The target is the bacterial alpha-ketoglutarate-dependent dioxygenase AlkB.

Target sequence: MTQIQLFPIEPELPEGFVYKLELISYHEEQELVRAIEELRFAEVKMRDVVAKRRVAHFGHSYEYETAALSSAPPVPEFLLPLRQRVAEFAARDPEEFAEVLVTDYPPGAPIGWHRDAPGFDIIVGVSLLSECTMKFRPWPVEKIPSKRRKPLNQILEPRSAYILRGTSRNRWQHHIPAGKERRLSITFRTLRPGRD

Starting nanobody, numbered sequentially along the chain: QVQLVESGGGLVQAGGSLRLSCAASGSVGSLFVSGWYRQAPGKQREVVATSASGTKPYYADSVKGRFTISRDNDKNTVDLQMNNLKPEDTADYYCRADFLYPRGYVGEYWGQGTQVTVSS

The predicted pose of the binder on its target:
């Protein structure tokens, strides 16, 4: 009896994290996926390892090891309506989202603990096809393992969007463990002031 | 549970002004993002303006400089001041409000619309 009352209530997510279901409809998702299949994806190389996920950068690109930004092909027209929808969700001008990243996660492909590159400010991620769990841990990581808090978790449903801003962007790392099904994501990022 | 009710629409001559108001009712989370949208006959719904605390409002190019979005936290309303109205502004105007719930979850709500007609 009392043990049921002690079951943990879902913990708060990091400050500044915002989550919205059904940013787009199922039909809109189908049209996006069809167009995404025509994109050319590249491998992600980190030192001596090639990650299982594949990426297509638009507007800007970045080097994982240096965190340097460089130019990339223009954002394709088929992504402009989604950028508009993302901007409405974030209450921003759509042209502020200077970088768009499409990521293909085949079955078994994770993305490890990280923070997005320091040149970016507001981040909006859109999920397609299958759900995943987005995990959060404080940064920097506590050096004494027994003092580390458990990660916070958020399910990312297909057609949903999240915003990372404030503490969730700057003082937490995030990670998506490998899933059983293919997942696509489309990430929209603004530049920090002075990063034209 | 949450209801958005628009008011302030009507008939106005070109060059005139109208103020639209959107009032939220019901027990909800905190207001996150609000916006005004419009749909002219035979056209798709389009964004007019959006607003959130701590950010610069966004305006569609067609209304920039003529329309101003604002919100009144005491009255829990979101207003659209429309100046120098043109016949092409004729449309049904819809209020949208996104409310932030515990755990950062967002609920999206729409009003039923208010008609604005600008005569030449």
């Amino acid at each position: 009896m009392t043990q049921i009352q002690l079951f943990p209530i879902e913990p708060e997510l990091p400050e500044g994290f915002v989550y919205k279901l059904e940013l787009i409809s199922y039909h809109e998702e189908q049209e996006l996926v069809r167009a995404i299949e025509e994109l050319r994806f590249a491998e992600v190389k980190m030192r001596d390892v090639v990650a299982k996920r594949r990426v297509a950068h638009f507007g800007h690109s970045y080097e994982y090891e240096t965190a340097a930004l460089s130019s990339a092909p223009p954002v394709p027209e088929f992504l402009l309506p989604l950028r508009q929808r993302v901007a409405e969700f974030a209450a921003r001008d759509p042209e502020e989202f200077a970088e768009v990243l499409v990521t293909d996660y085949p079955p078994g492909a994770p993305i490890g603990w990280h923070r997005d590159a320091p040149g970016f400010d507001i981040i909006v991620g859109v999920s397609l096809l299958s759900e995943c769990t987005m995990k959060f841990r404080p940064w920097p990581v506590e050096k004494i393992p027994s003092k580390r808090r458990k990660p916070l978790n958020q399910i990312l449903e297909p057609r949903s969007a999240y915003i990372l801003r404030g503490t969730s962007r700057n003082r937490w790392q995030h990670h998506i463990p490998a899933g059983k099904e293919r997942r696509l994501s489309i990430t929209f990022r603004t530049l920090r002031p002075g990063r034209d | 549970q949450v209801q958005l009710v628009e008011s302030g629409g009507g008939l106005v001559q070109a060059g005139g002004s109208l103020r639209l108001s959107c009032a939220a009712s019901g027990s909800v989370g905190s207001l996150f993002v609000s916006g005004w949208y419009r749909q002219a006959p035979g056209k798709q719904r389009e964004v007019v303006a959006t607003s959130a605390s701590g950010t610069k409002p966004y305006y569609a190019d067609s209304v920039k400089g003529r329309f101003t979005i604002s919100r009144d936290n005491d009255k829990n309303t979101v207003d659209l001041q429309m100046n120098n109205l043109k016949p092409e502004d004729t449309a049904d105007y819809y209020c949208r409000a996104d409310f932030l719930y515990p755990r950062g979850y967002v609920g999206e709500y729409w009003g039923q619309g208010t008609q604005v007609t600008v005569s030449s």

All structures and outcomes here are computed predictions, and none has been tested experimentally.

## Design 1: V33P, E108R

The binder's V33, in CDR1, rests against target A91, while E108, in CDR3, forms a salt bridge with target K20. With both mutated, predicted affinity is much lower, and the starting design remains the parent. The modelled pose is too uncertain to read contacts from. Arginine may repel K20, and proline may distort CDR1.

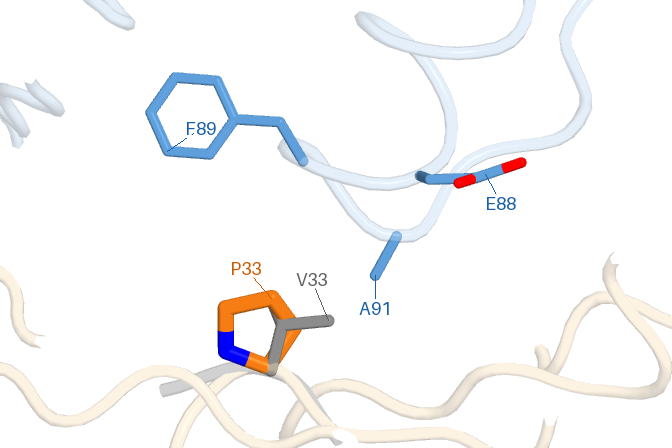
V33P laid onto the parent's pose near target E88, F89 and A91, with the old side chain gray, the new one orange and target residues blue. Here and below, any dashes link polar atoms that lie close in one sampled model; the text counts only contacts that most of the models share.

## Design 2: T50I, S51W, Y58F

In CDR2, T50 grazes target E88 and A91, S51 grazes A91, and Y58 lies across target R92, D93 and P94. Predicted affinity is about the same, so the parent stays. I50 fits more closely against E88 and A91, W51 remains peripheral, and F58 loses R92. Small gains and losses may cancel.

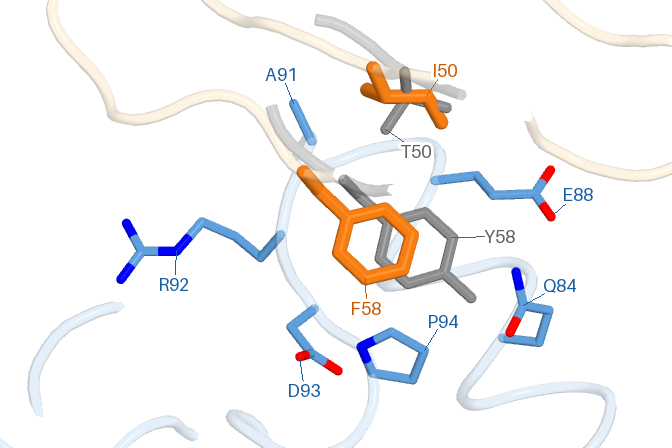
Y58F and T50I with target E88, A91, R92, D93 and P94.

## Design 3: V33T, G104N

V33 touches target A91, and G104, in CDR3, shares a backbone hydrogen bond with target Y19. The pair gives much higher predicted affinity and becomes the parent.

Both old contacts survive. T33 adds a hydrogen bond to the backbone of target F89, while N104 leans on target F17 and bonds to its backbone. Binder T50 also settles against A91, and V106 against target V18 and F89. Small polar side chains plausibly help by satisfying exposed backbone groups, though this design cannot separate their contributions.

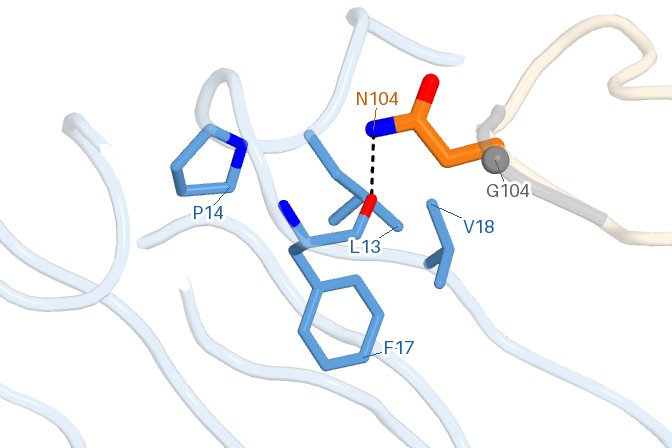
G104N beside target L13, P14, F17 and V18.

## Design 4: T33I, R103K, Y105F

T33 bonds to the backbone of target F89. In CDR3, R103 pairs with target E10, touches L13 and bonds to the P11 and N153 backbones, while Y105 contacts target Y19 and hydrogen-bonds to Q154. Predicted affinity drops sharply, and the mutations are discarded. No reliable pose emerges. Each change reduces hydrogen-bonding capacity, and the combined loss may be too much.

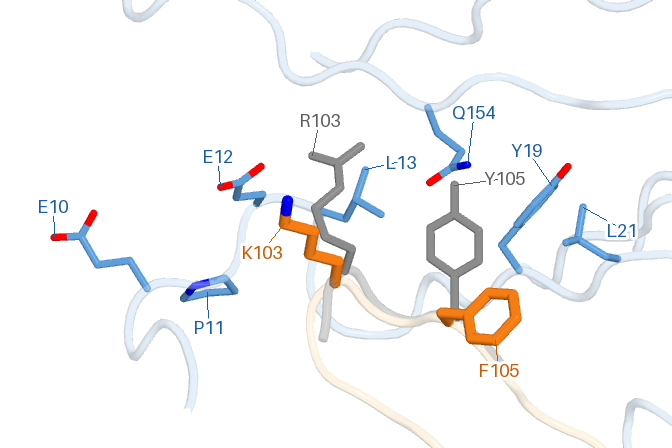
R103K and Y105F with target E10, P11, L13, Y19 and Q154.

## Design 5: V28P, Y105L

V28, in CDR1, makes no lasting target contact, and Y105 sits against target Y19 and Q154. Predicted affinity is higher, making this the new parent.

L105 lies on target Y19 and L21, a hydrophobic patch that seems to suit leucine. Binder R103 takes over hydrogen bonding to Q154 and adds a backbone bond to target E12, while V106 loses target V18 and F89. P28 stays off the target but might contribute by stiffening its loop.

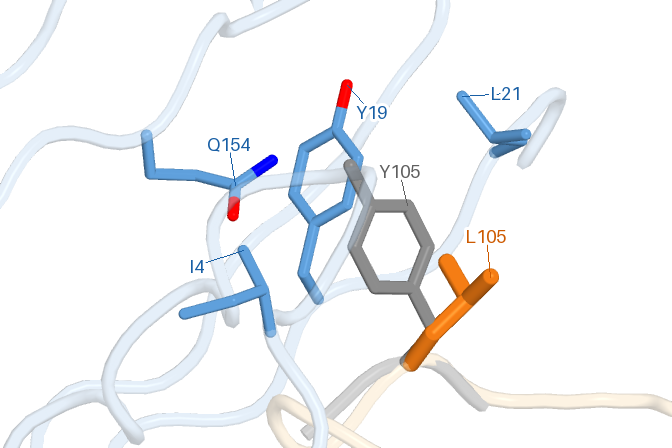
Y105L among target I4, Y19, L21 and Q154.

## Design 6: S30R, G107L

Neither S30 in CDR1 nor G107 in CDR3 consistently touches the target. Predicted affinity hardly moves, and the parent is kept. The new side chains find no partner either. Nearby shifts may offset each other: binder V106 regains target V18 and F89, while L105 loses target Y19 and R103 loses its two newest hydrogen bonds.

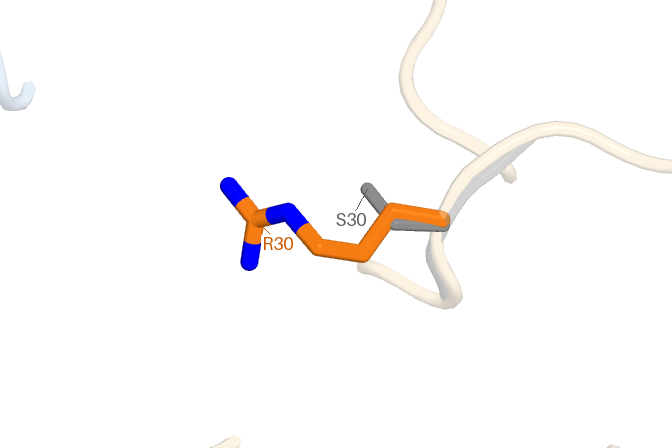
S30R, with no target residue close enough to draw.

## Design 7: S53D, T55V

In CDR2, S53 is clear of the target and T55 only brushes target A91 and R92. The mutations leave predicted affinity essentially unchanged and are not kept. D53 and V55 are just as peripheral, which probably explains why added charge and a lost hydroxyl matter little.

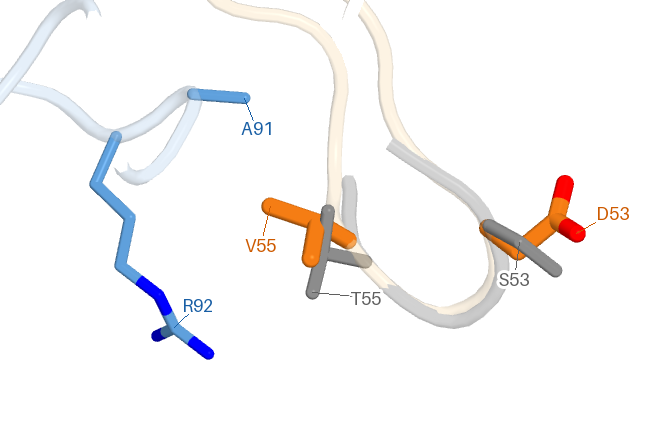
T55V and S53D with target A91 and R92.

## Design 8: S51T, Y58S

S51 skims target A91, and Y58 covers target R92, D93 and P94. Predicted affinity comes out lower, so the parent stands. T51 behaves like serine, whereas S58 trades the ring's packing for a hydrogen bond to D93. Lost coverage of this target loop is the likelier cause.

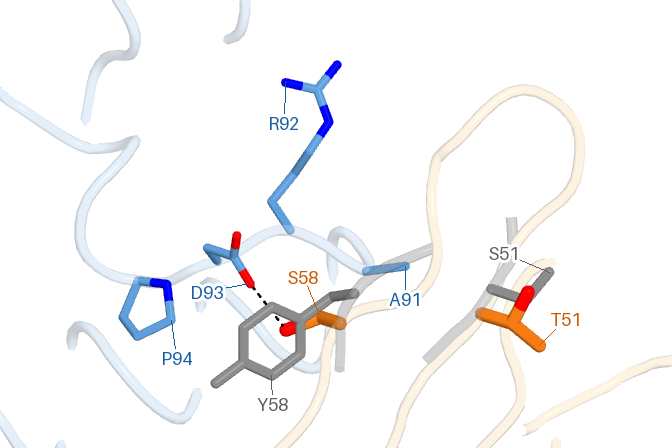
Y58S and S51T near target A91, R92, D93 and P94.

## Design 9: S53D, L100I, G107K

L100, in CDR3, rests on target V18, while S53 and G107 have no stable partners. Here predicted affinity is higher, and all three mutations pass into the new parent.

I100 still touches V18, and D53 and K107 remain unengaged, so their own contacts do not explain the gain. Elsewhere, binder R103 moves its salt bridge from target E10 to E12 and releases P11. The T33 bond to target F89, which had lapsed in the parent, returns. A subtle change in loop shape may be responsible.

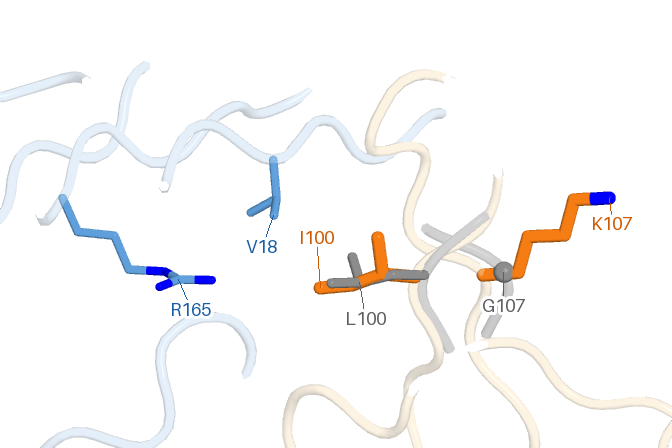
L100I and G107K with target V18 and R165.

## Design 10: D98P, L105F

D98, in CDR3, forms a salt bridge with target K20, and L105 contacts target Y19 and L21. Predicted affinity is far lower, and neither mutation is kept. F105 retains both neighbours, but P98 loses contact with the target. The binder's T33 bond to F89 and R103 bridge to E12 also disappear. Proline probably costs both a charge pair and loop geometry, although the bulkier F105 may contribute.

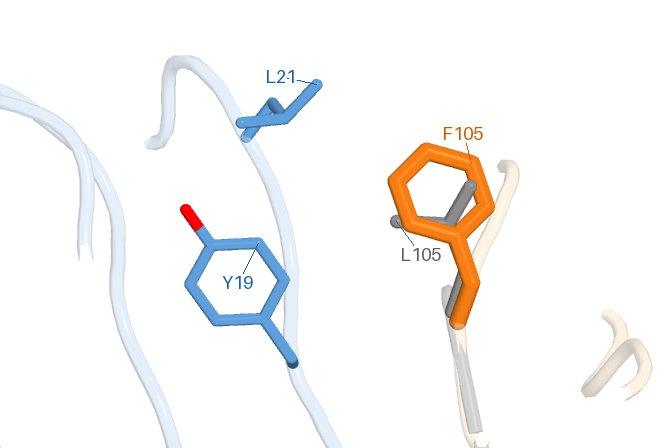
L105F beside target Y19 and L21.

## Design 11: F32Q, V106L

F32, in CDR1, nestles among target V18, F89 and I163. In the current parent, V106 touches target V18, K20 and F89 and pairs with the Y19 backbone. The result is much lower predicted affinity, so the parent stays.

L106 preserves valine's contacts, but Q32 scarcely reaches V18. Binder T33 also loses its bond to F89, and T55 its contact with target R92. Replacing an aromatic ring with a polar amide on a hydrophobic patch is the likely problem.

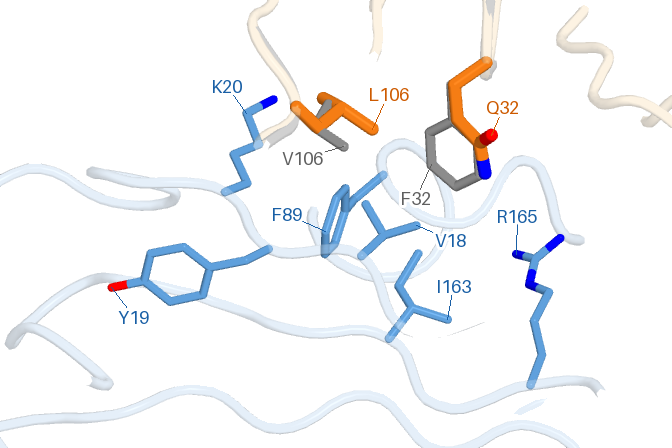
V106L and F32Q with target V18, Y19, K20, F89 and I163.

## Design 12: T33V, R96K

T33 bonds to the backbone of target F89 and touches A90 and A91, while R96, in CDR3, bonds to the backbone of target E88. Predicted affinity stays level, and the parent is retained. Both bonds vanish: V33 keeps only A91, and K96 sits near the like-charged target K20. This tolerance suggests that G104N mattered more than V33T in design 3.

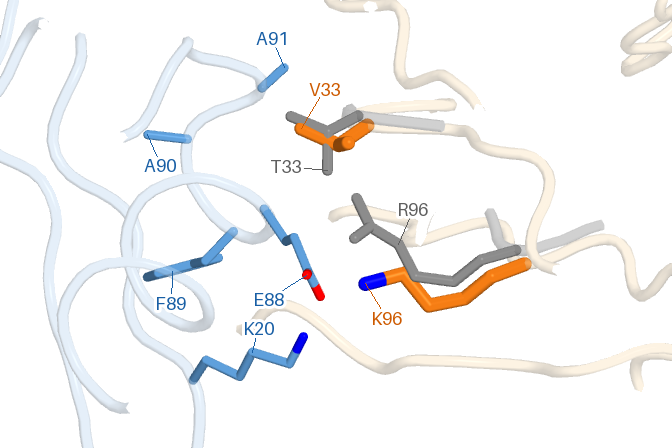
T33V and R96K near target K20, E88, F89, A90 and A91.

## Design 13: T55S, Y58V

T55 leans on target R92, and Y58 spans target R92 through P94. There is no appreciable change in predicted affinity, and the parent carries on. S55 makes only glancing contact, while V58 holds R92 and D93. Alongside the phenylalanine and serine variants, this suggests that position 58 needs nonpolar packing more than a ring.

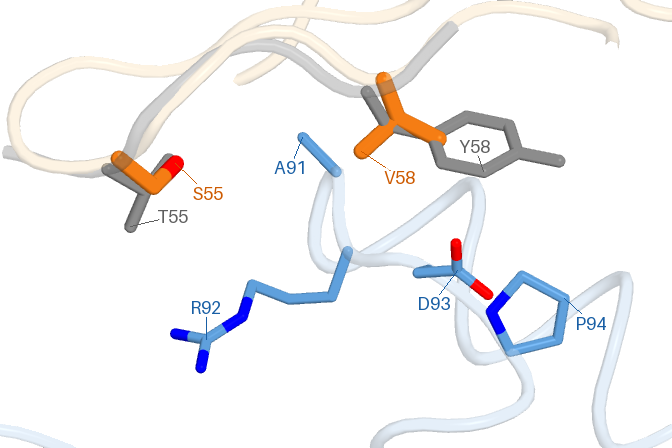
Y58V and T55S with target A91, R92, D93 and P94.

## Design 14: T33V, T50S, S51P

T33 and T50 both press against target A91, T33 also bonds to target F89, and S51 just reaches A91. Predicted affinity falls steeply, and the design is dropped.

V33 lacks the hydrogen bond, S50 loses contact and P51 remains marginal. Despite some new contacts, binder Y58, I100 and R103 lose their packing with target R92, V18 and E12, respectively. Since design 12 tolerates T33V, the smaller S50 or a proline distortion of CDR2 seems more likely to blame.

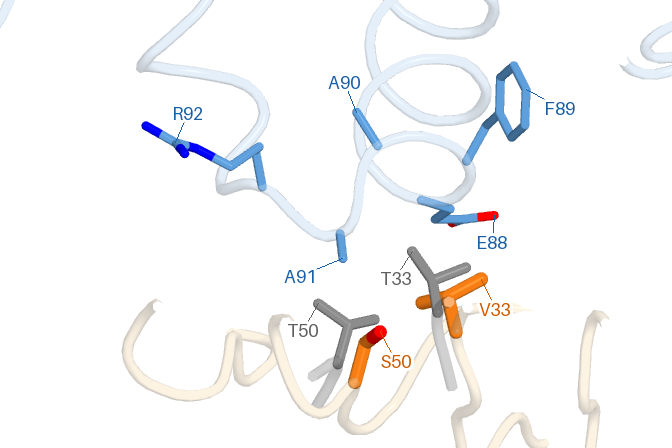
T33V and T50S beside target E88, F89, A90, A91 and R92.

## Design 15: S51T, A52G, R103K

S51 and A52 lightly touch target A91. R103 bridges to target E12, contacts L13 and bonds to the N153 backbone. Predicted affinity is comparable to that of the parent, which is kept. T51 and G52 remain marginal, and K103 merely rests against E12. Arginine's extra interactions appear dispensable here, hinting that the drop in design 4 involves its other mutations.

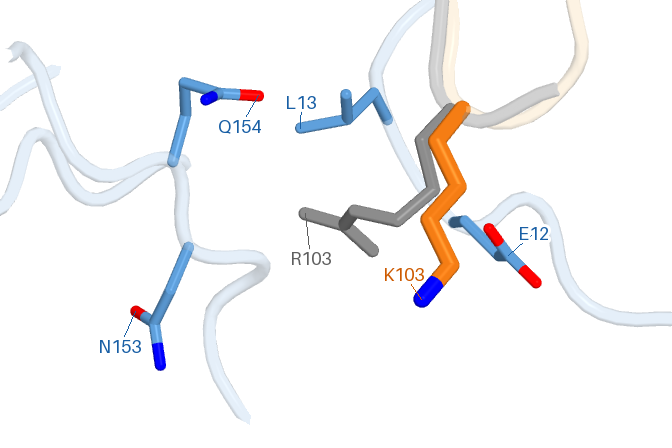
R103K with target E12, L13, N153 and Q154.

## Design 16: D98Q, N104W

D98 pairs with target K20, while N104 touches target L13 and bonds to the F17 and Y19 backbones. Predicted affinity is lower, so neither mutation is adopted.

Q98 hydrogen-bonds to K20 and the target F89 backbone but offers no charge. W104 lies on L13 and F17, keeps the Y19 bond and swaps the F17 bond for one to L13. Binder T33 loses its F89 bond, and E108 its packing against K20. The missing salt bridge is a plausible cause, as in design 10, though tryptophan's bulk may also matter.

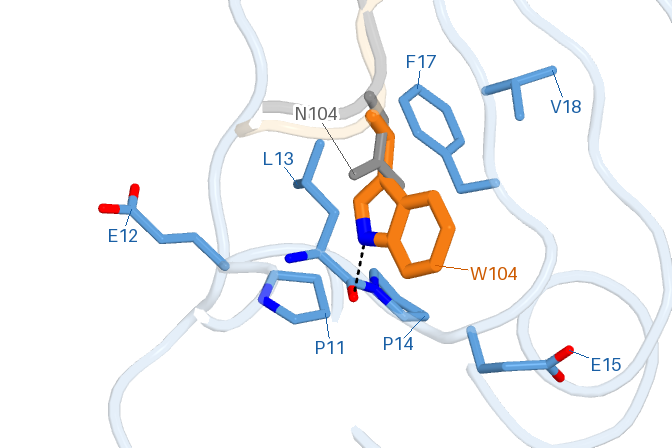
N104W near target E12, L13, P14, F17 and V18.

## What the predictions favor

The best design overall is design 9, carrying V28P, V33T, S53D, L100I, G104N, Y105L and G107K.

Final sequence: QVQLVESGGGLVQAGGSLRLSCAASGSPGSLFTSGWYRQAPGKQREVVATSADGTKPYYADSVKGRFTISRDNDKNTVDLQMNNLKPEDTADYYCRADFIYPRNLVKEYWGQGTQVTVSS

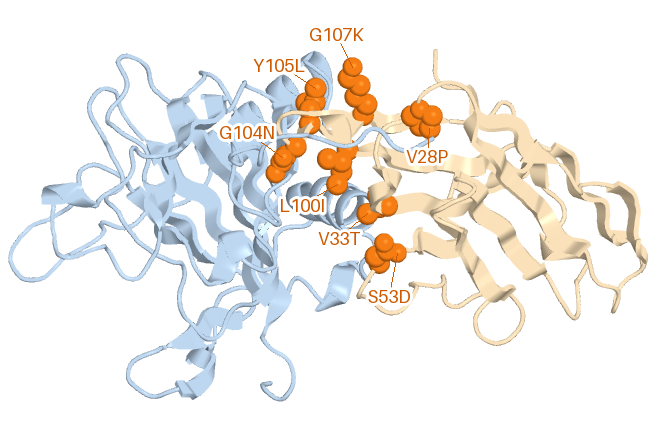
The final complex, with the target pale blue, the binder pale orange and side chains that differ from the start as orange spheres.

The predictions favor a CDR3 that pairs with the backbone of target Y19 through positions 104 and 106. Asparagine at 104 adds a bond to the target F17 backbone, and aliphatic residues at 100, 105 and 106 cover the target strand from V18 to L21. Acidic side chains at binder 98 and 108 complement target K20.

Outside CDR3, they favor phenylalanine at 32 against target V18, F89 and I163, and a side chain at 58 with enough nonpolar surface to rest on target R92 and D93. Threonine or valine fits at 33, and threonine or isoleucine at 50. Framework Y37 and V47 contact target E88 but are untested. Binder positions 30, 53 and 55 appear permissive, and lysine can serve at 96 or 103.

Designs with lower predicted affinity suggest avoiding the loss of either acid near target K20, a polar residue at 32, serine at 50 or 58, and proline at 33, 51 or 98. Each of these changes comes with other mutations, so its individual cost remains an inference.